This design is a 92-residue minibinder against a long-chain acyl-CoA synthetase from Bacillaceae. All structures and outcomes here are computational predictions, and none has been measured by experiment.

Target sequence: MEKKYFLLRWKVLYGHPSLLESAIVGIPDKLFGEQVKAYVVIRDNVKPNEEEIKGFLKERIADYKVPQYVDFVQELPRNPGGKVLKDKLVQMHG

Starting design: SDREFLKKYRNDFKELVRLYDEGKYDEFFKLVAKILEKVEDPERLFEIMERLAAEFDPEVGEDFQEEGVFSRKDDIKAMKKASKIVLKYLDQ

Here is the predicted structure of the unmutated complex.
């Protein structure tokens, strides 16, 4: 694992012209413990494609972070300080 | 030295701040991409920026450490803040 998350994030965002935001969270799974899910915001006028997003990330991020589920949303939930509310994203799954 | 390395890109950092202040976020993003393509050692550049950010503004340093959120607007803002820190560092 590398400590260079900012550089990695820029490389990922640069490599996908339509990917505006993504939050990757762990979702409790009743049978298998935890599953990886991405909530994704893409540019307007781009057709959502879950398999394209999964394939893109598989090439660029650590295997354990590659999402098994992708949901396309209009925005990510944030607190007043602008930080993404990962706990809310987990709640939104169920 | 880190200062000598960063001086090579002083004008790029100035341009990033200008583009951000003018609201030209697509041009900002493209300029970061060009810097990454031309920089002799992009890993070193970002390591120095991260270290300076953590030293001078811990909140910006925390933004650099986010692993599970990818956001163009968040990272444009973080890069602008880090660019201002670098410029202040170079003026010392």
């Amino acid at each position: 694992m590398e400590k260079k998350y900012f550089l990695l994030r820029w490389k990922v965002l640069y490599g996908h012209p339509s990917l505006l935001e993504s939050a990757i969270v762990g979702i409790p799974d009743k049978l298998f413990g935890e599953q990886v899910k991405a909530y994704v915001v893409i540019r307007d006028n781009v057709k959502p494609n879950e398999e394209e997003i999964k394939g893109f990330l598989k090439e660029r991020i650590a295997d354990y972070k590659v999402p098994q589920y992708v949901d396309f949303v209009q925005e990510l939930p944030r607190n007043p300080g602008g930080k993404v509310l990962k706990d809310k994203l987990v709640q939104m799954h169920g | 030295s880190d200062r000598e390395f960063l001086k090579k890109y002083r004008n790029d950092f100035k341009e990033l701040v200008r583009l951000y202040d003018e609201g030209k976020y697509d041009e900002f993003f493209k300029l970061v991409a060009k810097i990454l393509e031309k920089v002799e050692d992009p890993e070193r550049l970002f390591e120095i920026m991260e270290r300076l950010a953590a030293e001078f503004d811990p909140e910006v340093g925390e933004d650099f450490q986010e692993e599970g959120v990818f956001s163009r607007k968040d990272d444009i803002k973080a890069m602008k803040k880090a660019s201002k820190i670098v410029l202040k560092y170079l003026d010392q």

The binder meets the target in two main areas. Its helices gather F29, L36, F46, F64 and M79 around a target helix bearing F6, L7, W10, L13 and Y14. Binder residues 68 to 72, which include a short strand, pair backbones with the target's L20, S22 and I24. Each step alters the template, the best design so far.

## Step 1: G68Q + R72L + D75V

Together, G68Q + R72L + D75V are expected to help greatly, and the result becomes the template. In the loop before the strand, Q68 keeps glycine's backbone pairing and adds hydrogen bonds to the target's K86 and I24 backbone. In helix 5, L72 gives up arginine's side-chain hydrogen bonds but still rests on target L20, and no longer puts a positive charge near target R43. V75 trades a salt bridge with target R9 for packing that extends to L13. Less charge beside a hydrophobic patch may be the benefit, though no replacement can be credited alone.

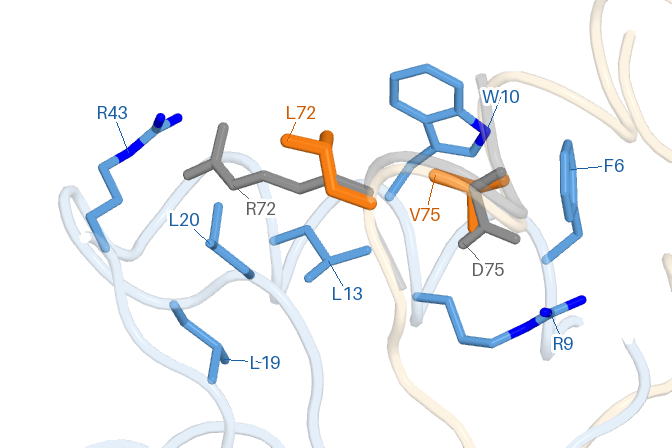
R72L and D75V near target R9, W10, L13 and L20, with old side chains gray, new ones orange and target residues blue. Here and below, any dashes link polar atoms that lie close in one sampled model; the text follows the consensus of the predictions, so the two can differ.

## Step 2: F64Y

With F64Y, the design is predicted to bind much worse, so the template stays. The phenylalanine in helix 4 packs against target F6, while its backbone bonds to R9. The tyrosine variant has no reliable placement. Its hydroxyl may be hard to accommodate, but there are no contacts to confirm this.

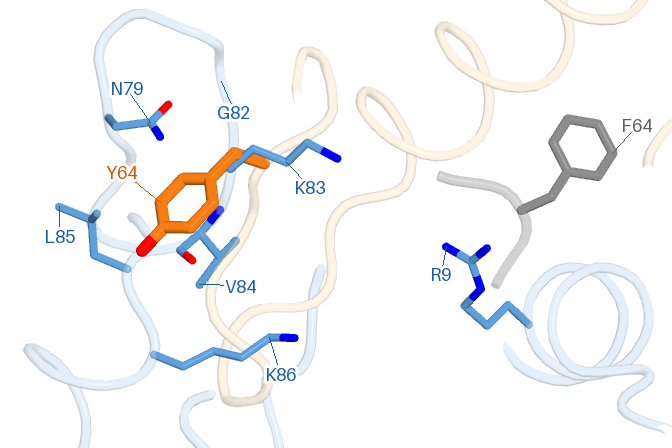
F64Y laid onto the earlier design's pose, with target R9, K83, V84 and K86.

## Step 3: V75T

V75T is expected to help and is carried forward. Threonine has nearly valine's shape and keeps the packing on target F6, W10 and L13, while adding a hydrogen bond to R9. A small, partly polar side chain seems suited to this border between hydrophobic and charged surface. Elsewhere, binder F29 and A33 gain backbone hydrogen bonds to target Y14, while binder F64 and E66 lose theirs to R9.

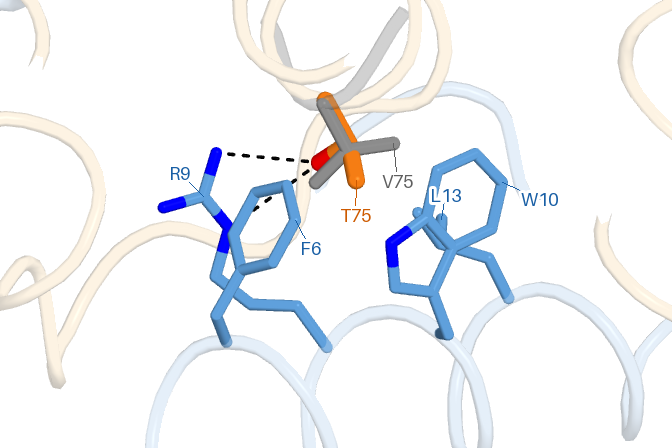
V75T among target F6, R9, W10 and L13.

## Step 4: F64H + E66Y + M79S

F64H + E66Y + M79S is predicted to bind far worse and is dropped. The binder shifts on the target. H64 loses the contact with target F6, and loop residue Y66 lies against target Y5 instead of forming a salt bridge with K86. In helix 5, S79 hydrogen-bonds to target W10 but no longer reaches F6. Stripping hydrophobic cover from F6 is a plausible cause.

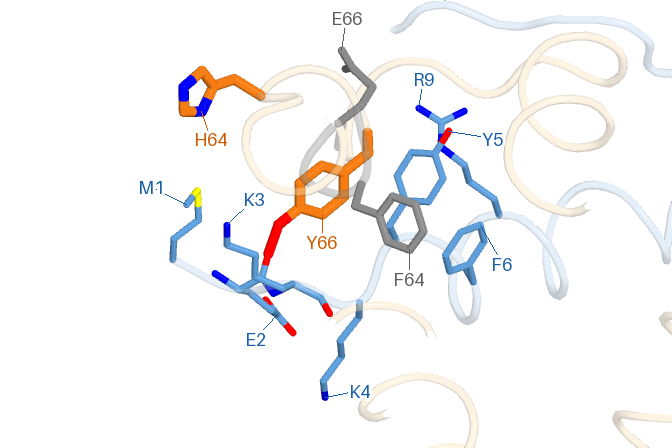
E66Y and F64H near target Y5, F6 and R9.

## Step 5: F29L

F29L is expected to hurt, and phenylalanine stays. From helix 2, its ring spans the target's W10, L13 and Y14, whereas leucine reaches only W10. The smaller side chain probably covers too little of this patch.

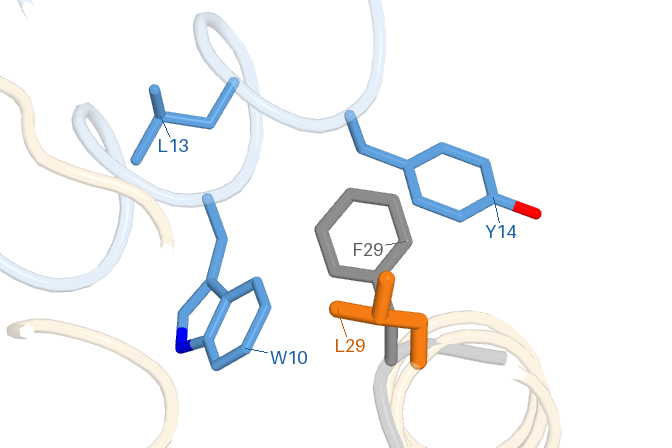
F29L beside target W10, L13 and Y14.

## Step 6: L36I + E67D

The prediction for L36I + E67D is much worse binding, so neither is kept. I36 in helix 2 still touches target L7 and W10. In the loop, D67 retains the salt bridge to target K65 and bonds to it through the backbone, but loses a hydrogen bond to Y5. The backbone bonds from binder F29 and A33 to target Y14 also go. These modest differences do not readily explain so large a loss.

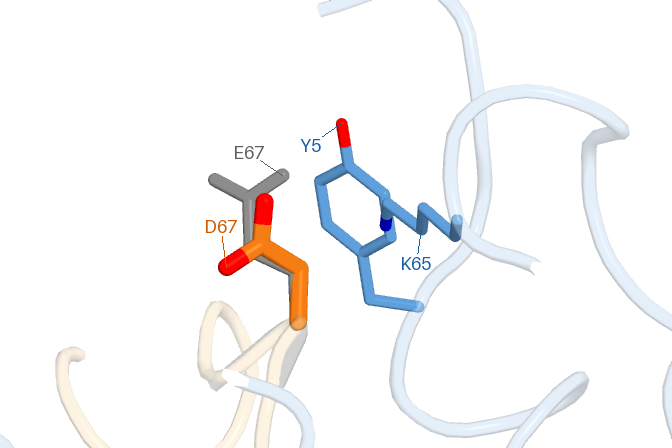
E67D with target Y5 and K65.

## Step 7: E43V + S71Y

E43V + S71Y is expected to hurt badly and is set aside. In the template, E43 in helix 3 lies against target K4, and S71 on the strand hydrogen-bonds to target E21 and R78. The variant cannot be placed with confidence. Valine removes a charge complementary to the lysine and tyrosine may crowd a polar site, so either could be responsible.

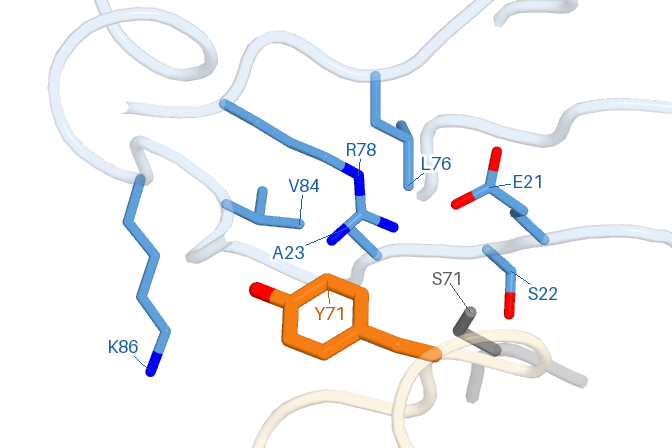
S71Y near target E21, S22 and R78.

## Step 8: M79L

Replacing methionine in M79L gives a design predicted to bind worse, leaving the template unchanged. Methionine touches both F6 and W10 of the target, but leucine touches only F6. A long, flexible side chain appears better able to bridge the two rings.

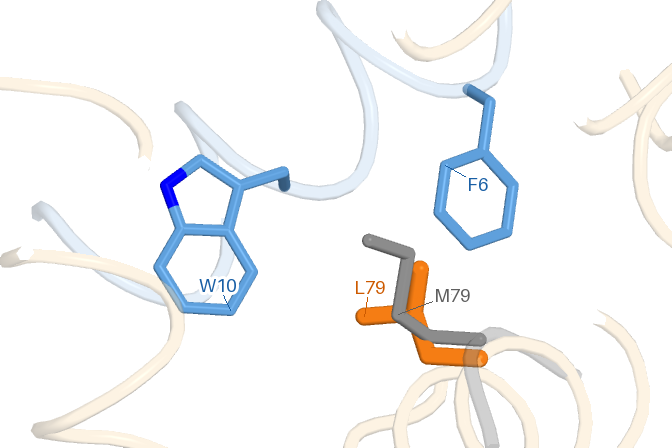
M79L beside target F6 and W10.

## Step 9: S71M + I76W

S71M + I76W is expected to hurt severely and is discarded. No dependable pose emerges. Methionine cannot reproduce serine's hydrogen bonds to target E21 and R78, and tryptophan adds bulk in helix 5 where isoleucine only grazes target W10. As in step 7, a larger residue at 71 accompanies the loss, but its share is unknown.

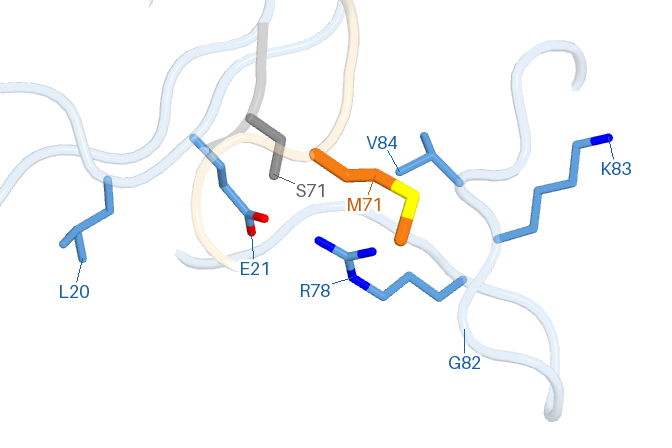
S71M near target L20, E21 and R78.

## Step 10: F64V + F70V + L72W

A large setback in predicted binding follows F64V + F70V + L72W, and the template stands. V64 loses target F6 and merely brushes K3. On the strand, V70 keeps the backbone pairing with target S22 and packing on R9 and V12, but exchanges packing on L8, S22 and I24 for L13. W72 lies on target L13 and L20. The lost F6 contact is one candidate cause among these changes.

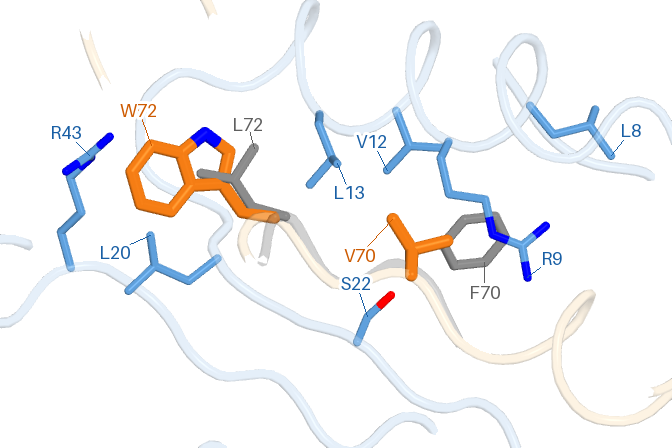
F70V and L72W with target R9, V12, L13 and L20.

## Step 11: F70I + K73R

F70I + K73R is predicted to bind better and becomes the template. I70 packs on target R9, V12 and L13 and preserves the pairing with S22. In helix 5, R73 rests against target R78 despite their like charges, as flat guanidinium groups sometimes can. Binder L72 also reaches target L13. Isoleucine may fill the site better than phenylalanine or valine, but V70 touched the same residues, and the gain could equally come from R73.

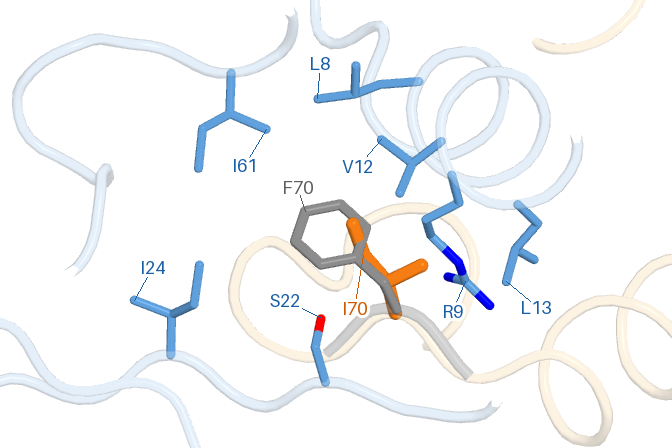
F70I among target R9, V12, L13 and S22.

## Step 12: F29M + E62V

F29M + E62V is expected to hurt considerably and is not adopted. M29 keeps target W10 and Y14 but loses L13 and the backbone bond to Y14. In helix 4, V62 forfeits a salt bridge with target K83 and finds no lasting contact. Both may matter, and the thinner coverage at 29 echoes step 5.

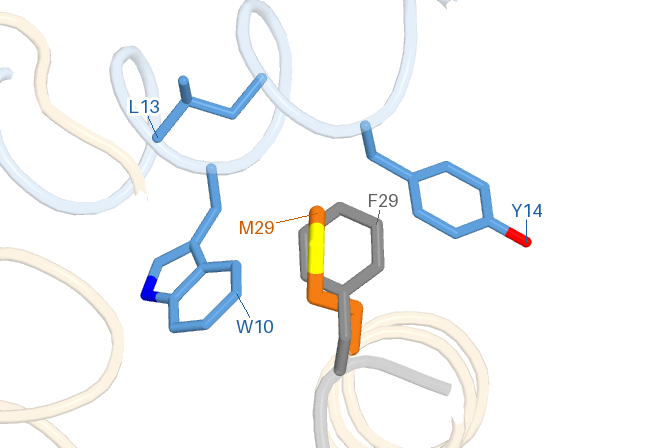
F29M beside target W10, L13 and Y14.

## Step 13: F46W

The F46W variant is predicted to bind far worse, so phenylalanine remains. From helix 3, it nestles among target F6, L7 and W10. With tryptophan the pose becomes uncertain, which suggests that the larger ring does not fit.

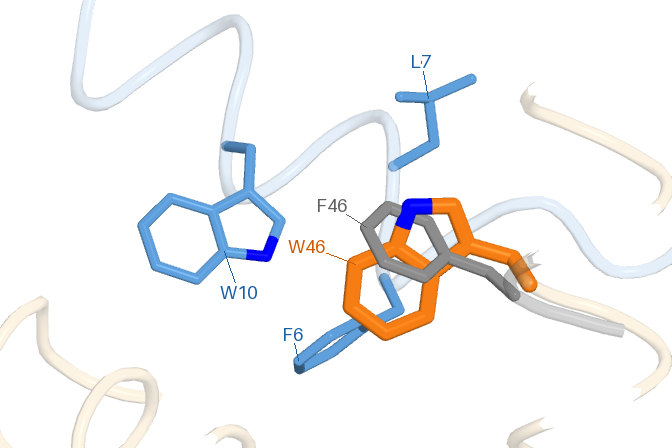
F46W laid onto the earlier design's pose, with target F6, L7 and W10.

## Step 14: A33L + E43K + E67D

A33L + E43K + E67D is expected to hurt greatly and is rejected. The model finds no convincing arrangement, so explanations are tentative. Leucine adds bulk in helix 2 where alanine sits against target Y14. K43 turns a salt bridge with target K4 into possible repulsion, and D67 shortens a side chain that rests on target Y5.

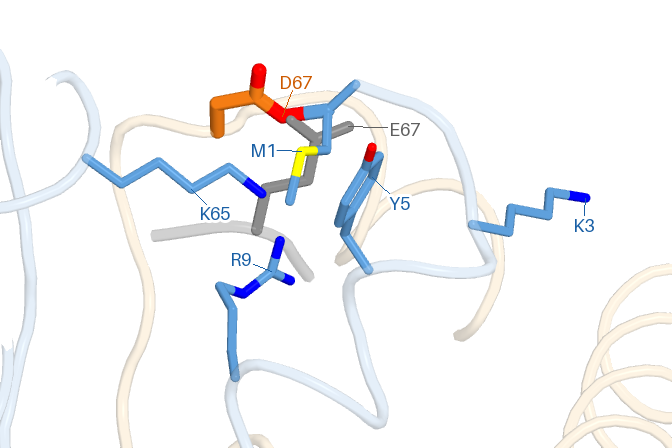
E67D near target Y5, R9 and K65.

## Step 15: F64L

Predicted binding is much worse with F64L, which is left out. Leucine still packs on target F6 and even gains a backbone bond to R9, although binder D63 loses its salt bridge to R9 and binder L36 and P42 lose some packing. Touching F6 is evidently not enough. Given the tyrosine, histidine and valine variants, the position may need phenylalanine's particular shape and nonpolar ring.

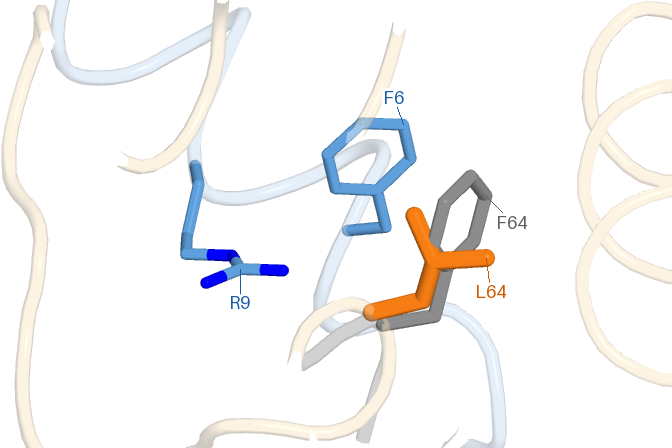
F64L with target F6 and R9.

## Step 16: F28P

F28P is expected to hurt substantially, and the template is retained. Phenylalanine makes only slight contact with target W10, so losing it explains little. Proline more likely disturbs helix 2, consistent with binder L36 and P42 slipping off target L7.

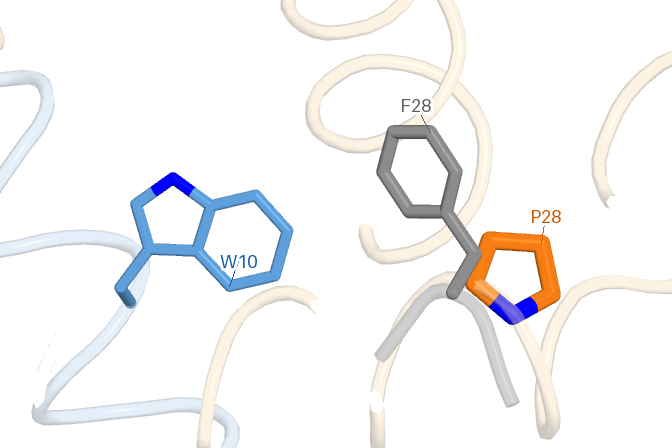
F28P near target W10.

## Step 17: F46I + V69F

F46I + V69F is predicted to bind much worse and is not kept. I46 holds target F6 and L7 but misses W10. On the strand, F69 keeps valine's contacts with target A23 and V84 and adds K86. Reduced cover on W10 may outweigh that addition, though the larger ring at 69 could itself be a poor fit.

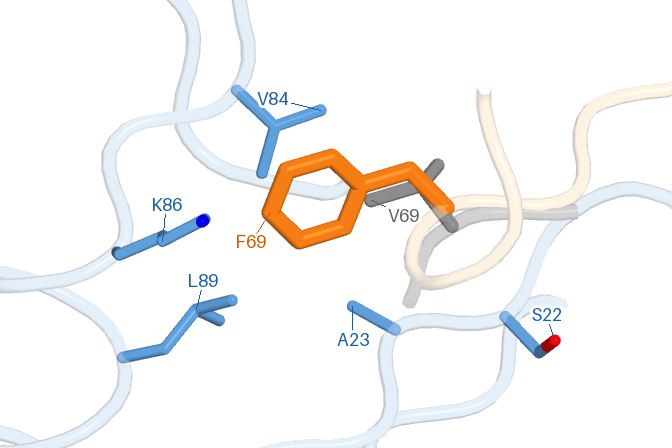
V69F near target A23, V84 and K86.

## The final design

The best design is the template from step 11. It differs from the start by G68Q + F70I + R72L + K73R + D75T, has a confidently modelled interface, and is predicted to bind far better.

Final design: SDREFLKKYRNDFKELVRLYDEGKYDEFFKLVAKILEKVEDPERLFEIMERLAAEFDPEVGEDFQEEQVISLRDTIKAMKKASKIVLKYLDQ

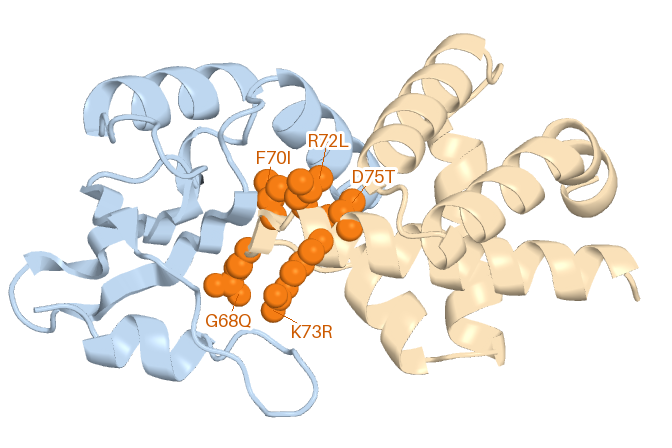
The final complex, with the target pale blue, the binder pale orange and side chains that differ from the start as orange spheres.

## What the target wants

The predictions favor close-fitting hydrophobic cover on the target's F6, L7, W10, L13 and Y14. On the binder, that means phenylalanine at 29, 46 and 64 and methionine at 79, each supported by a single replacement. Binder position 75 favors a small residue, threonine, that can pack there while hydrogen-bonding to target R9.

Along the target's strand, the favored designs preserve backbone pairing with L20, S22 and I24. The best combination has binder Q68 reaching target K86, aliphatic residues at 69, 70 and 72, a small polar S71 by target E21 and R78, and R73 against R78. Binder E43, E62 and E66 meet target lysines around the rim. The evidence for these choices comes from combined replacements, so it is less specific.

The predictions argue against resizing the binder's central phenylalanines, shortening M79 or putting proline in helix 2. More tentatively, they also disfavor bulk at 71 and the loss of acidic residues facing the target's lysines.